# A minibinder against a Porticoccus carbohydrate-binding module protein

The target was the glycosyl hydrolase family 98 putative carbohydrate-binding module domain-containing protein from Porticoccus sp.

Target sequence: MADERQIATAQGNGDSTGVELQRFAHLHDSHLRTLFVNGTFAGATVKFQISIDDVTYFDVSGADAITAKTLTNVEFRAPFVRINVAGGGGTEAIDAWLV

Starting binder sequence: SAESIIDRIVAAIGGDDKAAVAAVQNFINRVVKKAGLSLDDEVSDEEIVEMLLEELENSSSGVALVEALGVDNWNKFLEVLDS

Co-folded model of the target and the binder:
Amino acid sequence: MADERQIATAQGNGDSTGVELQRFAHLHDSHLRTLFVNGTFAGATVKFQISIDDVTYFDVSGADAITAKTLTNVEFRAPFVRINVAGGGGTEAIDAWLV
Amino acid sequence: SAESIIDRIVAAIGGDDKAAVAAVQNFINRVVKKAGLSLDDEVSDEEIVEMLLEELENSSSGVALVEALGVDNWNKFLEVLDS
Repeated sequence: MADERQIATAQGNGDSTGVELQRFAHLHDSHLRTLFVNGTFAGATVKFQISIDDVTYFDVSGADAITAKTLTNVEFRAPFVRINVAGGGGTEAIDAWLV
Repeated sequence: SAESIIDRIVAAIGGDDKAAVAAVQNFINRVVKKAGLSLDDEVSDEEIVEMLLEELENSSSGVALVEALGVDNWNKFLEVLDS
């Protein structure tokens, strides 16, 4: 499936491995994507985060308080993305995609 | 010119956000100085944008700029560069 990108698989509490989408904002590319988050939350809160350097990550408004299965549009311009999972009870396993 | 690009970004962000305006001005001025240019030099906007994007790929400048602007103003900054 073209353009779909899995950005986290069975992620427990903590930060998922950053995924490089493309180098810096391209002048001609779309920056509106759809985020799909699913899996076992076990009380966790999930945040979609973006980064320039895969070291310092920033929250994205509208996708920083996900507590259940969610499909939402996100708008961002950064080469790296990840999720942060916090507050899970120990069985949390979060899957996430950008489509 | 770099001056023209700064003016467009300030218009997009809003000139009353003084911290954001200062951050944009400081970033662009530093990139332009690094290239041996002045803000009002008659260099095409496209060439200036390429310099800015290359500096952002070196990442410490980009992180500092996002921290100063916040994600929403960062999006506006990049939208101007993309136009």

All structures and effects on binding described here came from a prediction model, and none was measured in a laboratory.

## Around target R77 and I52

The L78->R candidate, changed in binder helix 5, was judged detrimental to predicted binding. Leucine had rested against target R77, whereas the arginine variant could not be placed reliably, perhaps because it brought like charges together. The starting design remained the reference, the best design so far against which each candidate was compared.

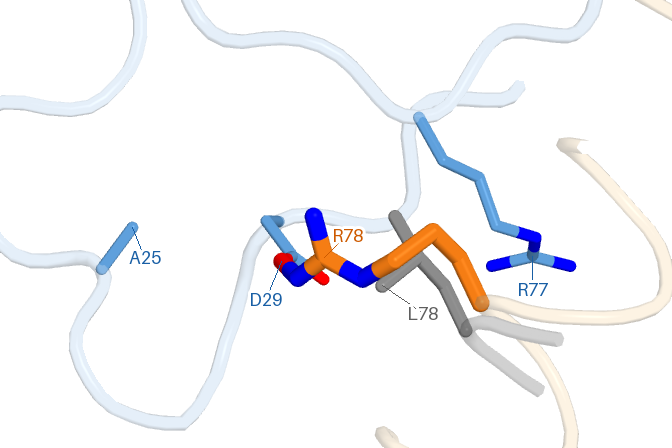
L78->R near target A25, D29 and R77, with the old side chain gray, the new one orange and target residues blue. The close-ups each come from a single predicted structure, whose polar contacts are dashed; the text counts only contacts that most of the models share.

With G62->A in helix 4, the binder was predicted to bind far more readily. Glycine had only grazed target I52, while alanine packed against it, although binder L56 and E57 lost contact with target F24. The added methyl probably filled a small hydrophobic gap and may also have steadied the helix. This candidate became the reference.

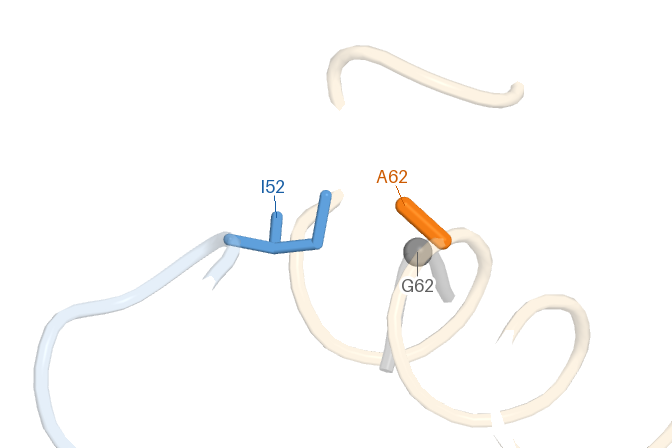
G62->A beside target I52.

Against the reference, N75->Y in helix 5 was far weaker in modelled binding and was dropped. Asparagine had hydrogen-bonded to the backbone of target E75, and with tyrosine no dependable complex emerged. The site may have been too confined for a longer side chain.

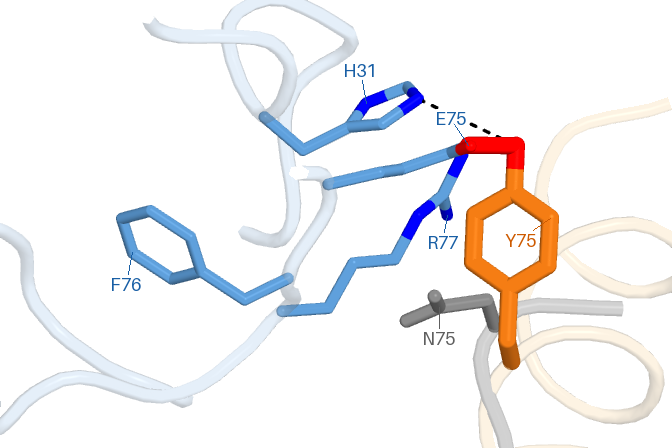
N75->Y with target H31, E75, F76 and R77.

Per the model, A62->M probably lowered affinity by a wide margin. Alanine had fitted against target I52, but methionine left the binding orientation uncertain. The gap apparently had room for a methyl and little more, and A62 stayed.

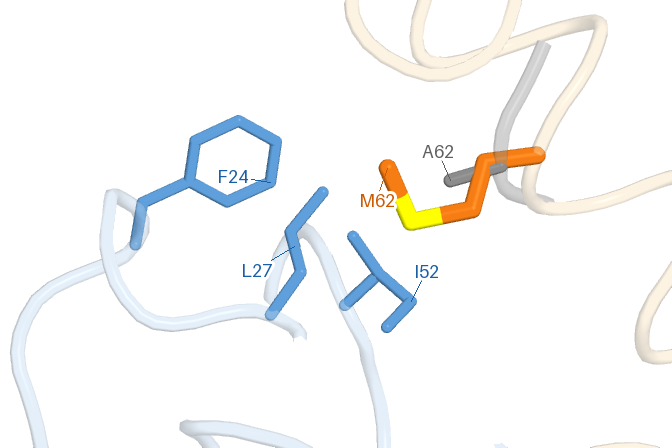
A62->M with target F24, L27 and I52.

The E67->A + W74->V candidate was expected to lose much affinity and was set aside. E67 in helix 4 had lain against target F58, and W74 in helix 5 had hydrogen-bonded to the backbone of target R77. The variant had no trustworthy placement. Alanine offers less packing surface and valine has no side-chain donor, so either change could have contributed.

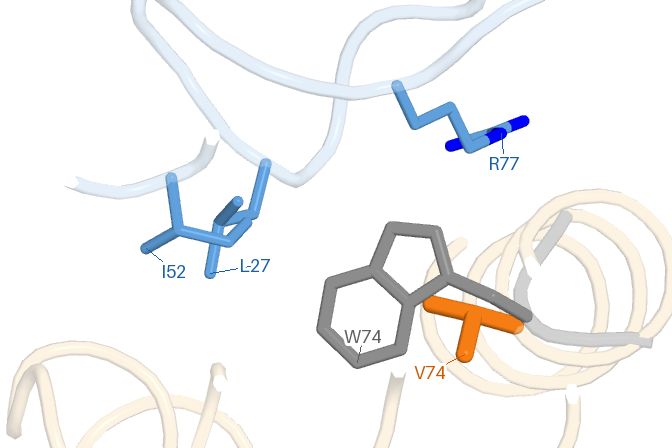
W74->V, with the variant laid onto the earlier design's pose, near target L27, I52 and R77.

The main point about N75->Q was that it greatly weakened the computed interaction. Glutamine kept the hydrogen bond to the target E75 backbone, added one to the target R77 backbone, and packed against target F76 and R77. These richer contacts did not explain the loss, though the extra methylene may have strained the fit. N75 was retained.

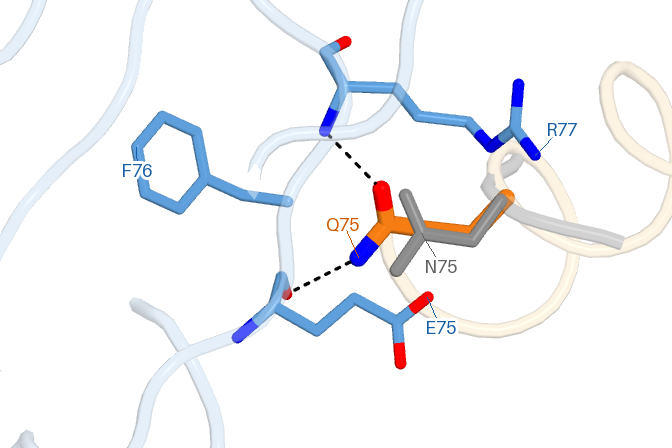
N75->Q with target E75, F76 and R77.

## The target loop at T56 and F58

The verdict on V63->H in helix 4 was a predicted loss of affinity, so it was not kept. Valine had touched target I52 and T56, while histidine touched target T56 and F58. Elsewhere, binder L56 gained a backbone hydrogen bond to target H26, and binder E57 and W74 met target L27 and H26, respectively. The bulk of the ring may have outweighed these gains.

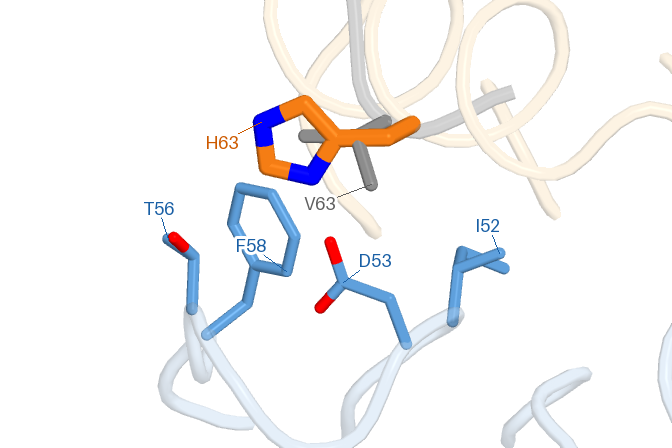
V63->H with target I52, D53, T56 and F58.

Carrying V63->M, the binder was predicted to bind far less readily. Valine's packing against target I52 and T56 gave way to an unresolved binding mode, suggesting that hydrophobicity was not enough when the side chain was long and flexible. The reference stood.

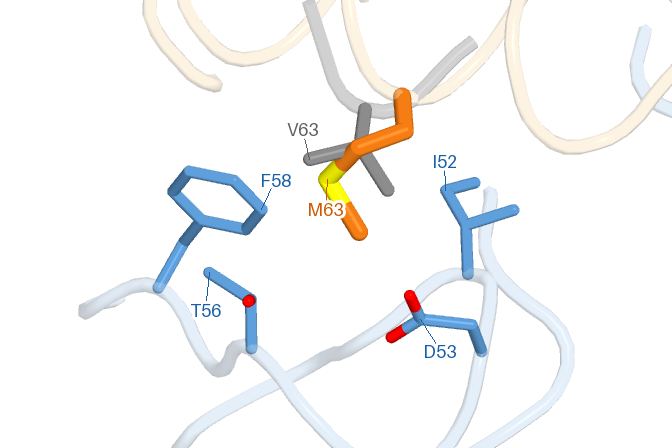
V63->M beside target I52, D53, T56 and F58.

Set against the reference, V63->T gave stronger computed binding and was carried forward. Threonine exchanged target I52 for F58 while keeping target T56. Binder L56 gained a backbone hydrogen bond to target H26, and binder E57 and W74 packed against target F24 and H26, respectively. Histidine had made nearly the same contacts, so the advantage probably lay in threonine's compact, valine-like shape, with a hydroxyl suited to a partly polar loop.

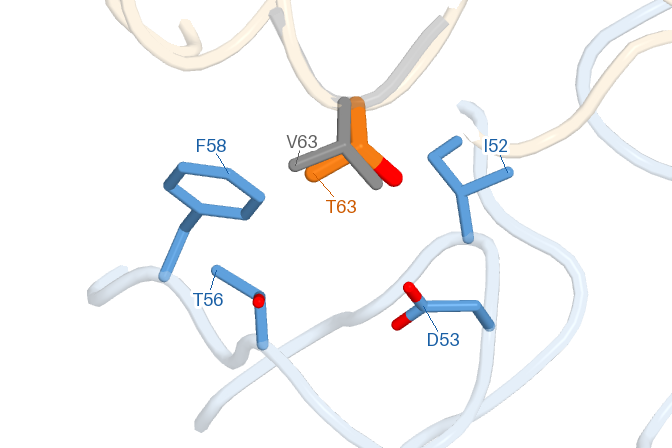
V63->T among target I52, D53, T56 and F58.

## Target F24 and H26, and the binder's periphery

According to the model, L56->F in helix 3 probably cut affinity sharply, and it was discarded. The backbone hydrogen bond to target H26 vanished, and phenylalanine found no lasting partner. Binder E57 and W74 also left target F24 and H26, although binder D82 reached target L27. The larger ring may have displaced this edge of the interface.

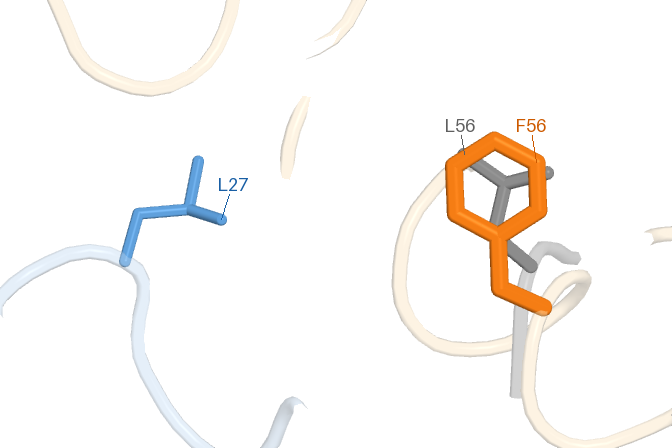
L56->F near target L27.

The N29->R candidate was expected to keep about the affinity of the reference. Neither residue at this helix 2 position made steady contact with the target, which probably explained why the added charge mattered little. It was not adopted.

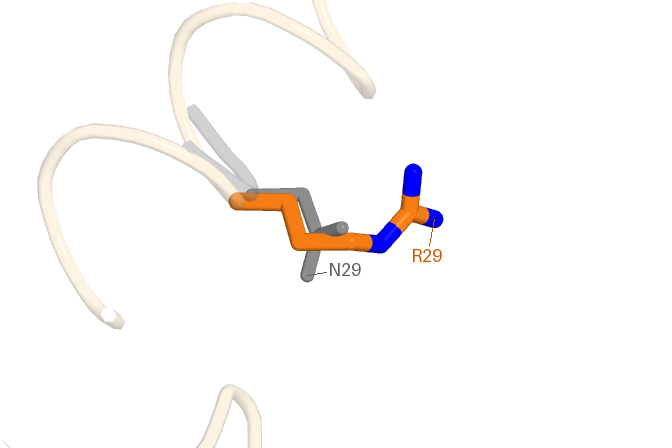
N29->R, with no target residue close enough to be drawn.

The point to note about S59->Y + V66->M, both in helix 4, was that the pair left the predicted interaction about as strong as before. Serine had only brushed target I52 and D53; tyrosine packed against both and against target F24 and H26, and hydrogen-bonded to the F24 backbone. Methionine added target I50 to valine's contacts with I52 and F58. The broader contact brought no evident benefit, though opposing effects could have cancelled, and neither change was kept.

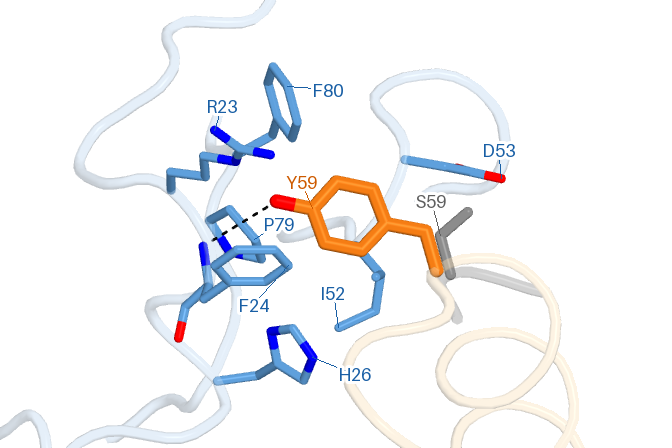
S59->Y with nearby target residues including F24, H26, I52 and D53.

L56->A was rated detrimental to modelled binding. The backbone hydrogen bond to target H26 survived, and binder L78 gained contact with that histidine, so the contacts did not account for the loss. With both a larger and a smaller residue disfavored, leucine seemed to suit the available space, and it stayed.

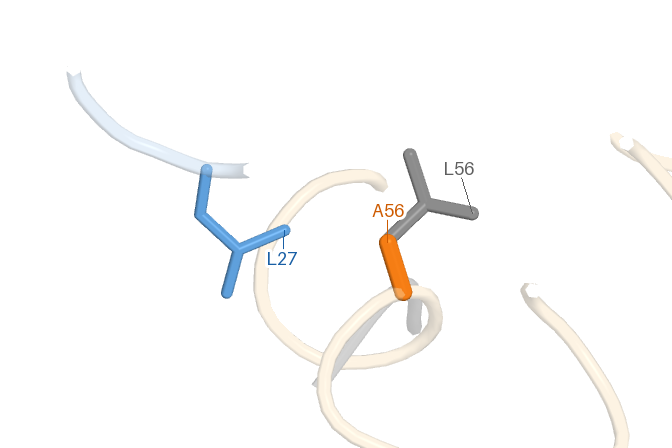
L56->A near target L27.

## From target H28 and R77 across to F58

With D82->N in helix 5, the binder was expected to bind far less readily. Aspartate had formed a salt bridge with target R77 while lying near the like charge of target D29. The neutral amide yielded no reliable complex, possibly because nothing compensated for the lost attraction. The change was rejected.

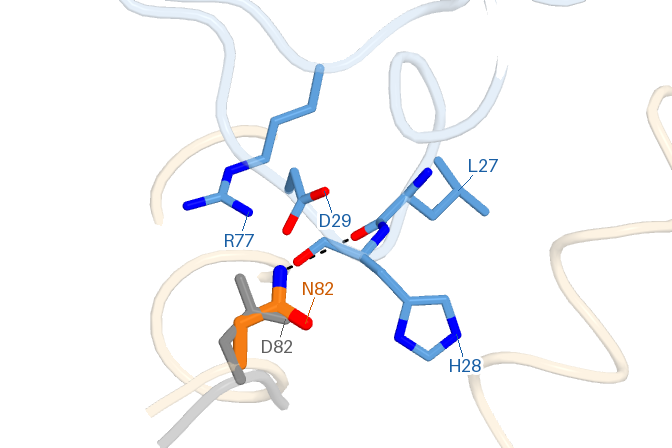
D82->N with target L27, H28, D29 and R77.

Compared with the reference, D82->L was far weaker in predicted binding and was also rejected. Leucine packed against target H28 but could not pair with target R77. Binder L56 and W74 lost their hold on target H26, as did binder E57 on target F24. Relief from the repulsion of target D29 apparently did not cover these costs.

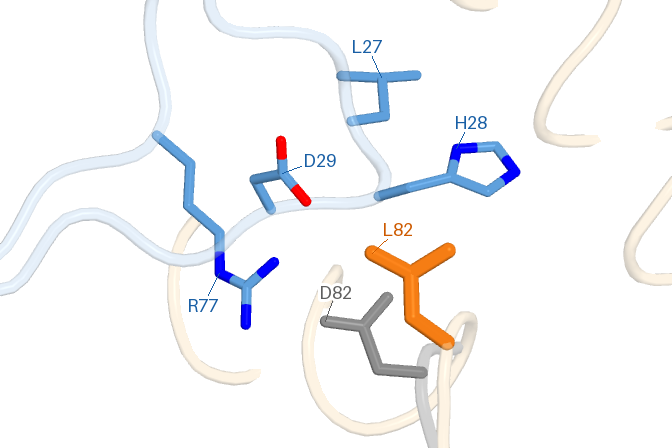
D82->L beside target L27, H28, D29 and R77.

By the model's account, E67->I + E79->W probably lowered affinity. Isoleucine preserved the packing against target F58, and tryptophan in helix 5, like the glutamate before it, hardly reached target R77. Binder L78 gained target L27, but binder L56, E57 and T63 lost target H26, F24 and F58, respectively. Neither change could be blamed alone, and the reference held.

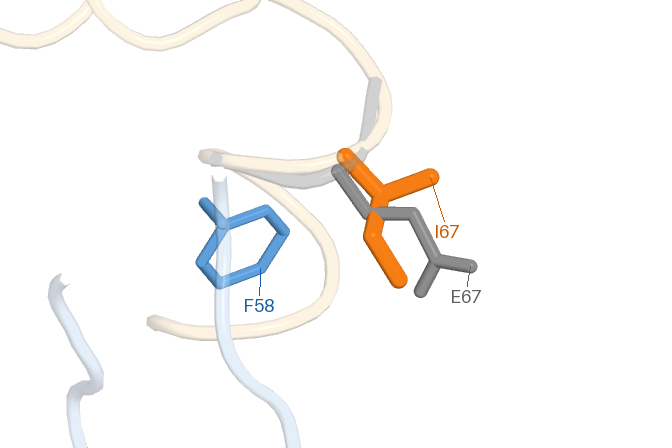
E67->I beside target F58.

The T63->R candidate was predicted to lose a great deal of affinity. Arginine kept target T56 and formed a salt bridge with target D53, but gave up target F58. Binder L56, E57 and W74 lost their contacts at target F24 and H26, while helix 5 gained others at target L27 and H28. The long side chain probably shifted the binder at a cost the ion pair could not repay, and T63 stayed.

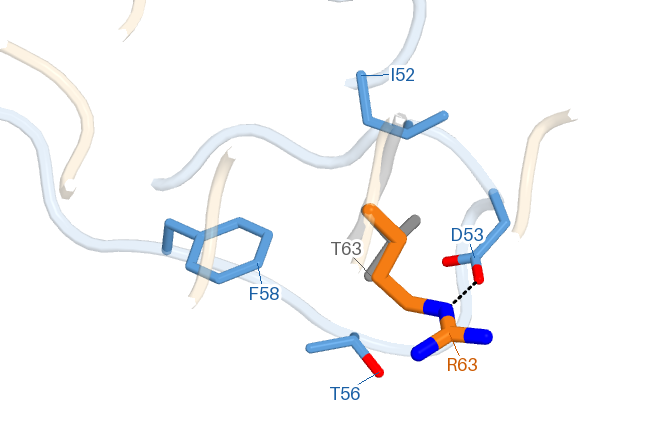
T63->R with target I52, D53, T56 and F58.

What mattered about W74->Q was that it severely weakened the modelled interaction. Tryptophan had packed against target H26 and hydrogen-bonded to the target R77 backbone, whereas the glutamine variant found no convincing placement. Glutamine can also donate hydrogen bonds, so the size and rigidity of the indole probably counted. W74 was retained.

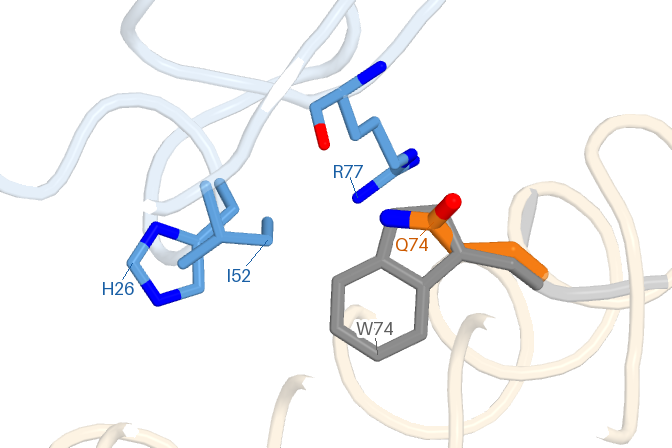
W74->Q, with the variant laid onto the earlier design's pose, near target H26, I52 and R77.

E67->Q + D82->T was judged beneficial to predicted binding and became the reference. Glutamine kept the packing against target F58. Threonine met target H28, giving up both the salt bridge to target R77 and the repulsion from target D29. Binder E79 now paired with target R77, and binder L56 and L78 packed against target L27, while binder L56 and W74 released target H26. The replacement salt bridge may have made the aspartate dispensable, but neither change was tested alone.

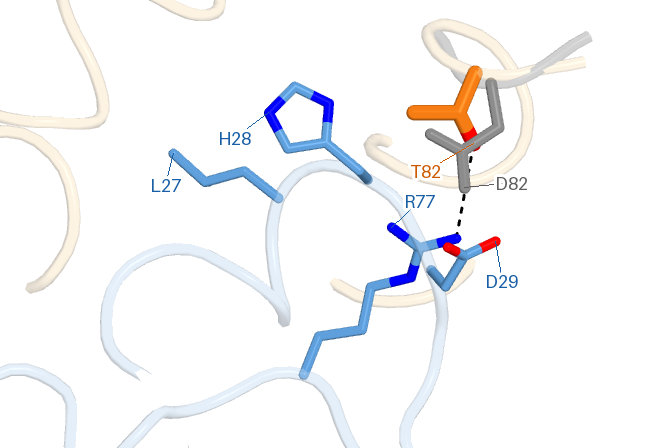
D82->T with target L27, H28, D29 and R77.

## The whole interface

The best design carried G62->A + V63->T + E67->Q + D82->T. It had a confidently modelled interface and was predicted to bind far better than the start.

Final binder sequence: SAESIIDRIVAAIGGDDKAAVAAVQNFINRVVKKAGLSLDDEVSDEEIVEMLLEELENSSSATALVQALGVDNWNKFLEVLTS

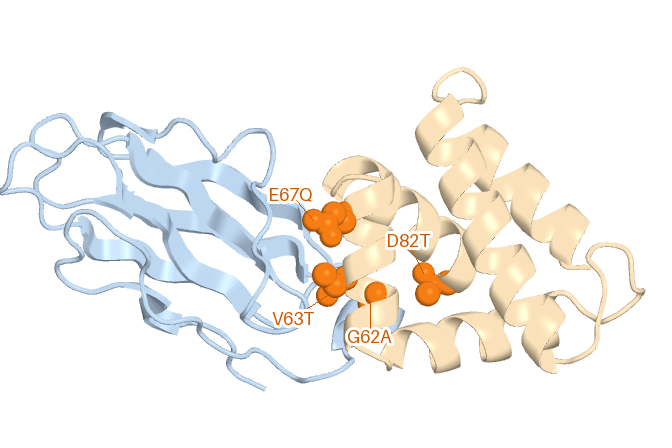
The final complex, with the target pale blue, the binder pale orange and side chains that differ from the start as orange spheres.

The predictions favored compact side chains against the target surface formed by I50, I52, T56 and F58. On the binder, that meant alanine at 62 and threonine at 63, alongside the hydrophobic packing of V66 and V71 and the contact of Q67 with target F58. Around target R77, they favored binder W74 for its backbone hydrogen bond, L78 for packing, the short N75 nearby, and an acidic partner, supplied in the best design by E79. Binder L56, E57 and T82 covered target L27, F24 and H28, respectively, with T82 supported only in combination with Q67.

The predictions disfavored long side chains at binder positions 62, 63 and 75, arginine at 78, replacement of L56 or W74, and removal of the charge at 82 as a lone change. Additional contacts did not by themselves mean better predicted binding, and close matching of side-chain size appeared to be the better guide.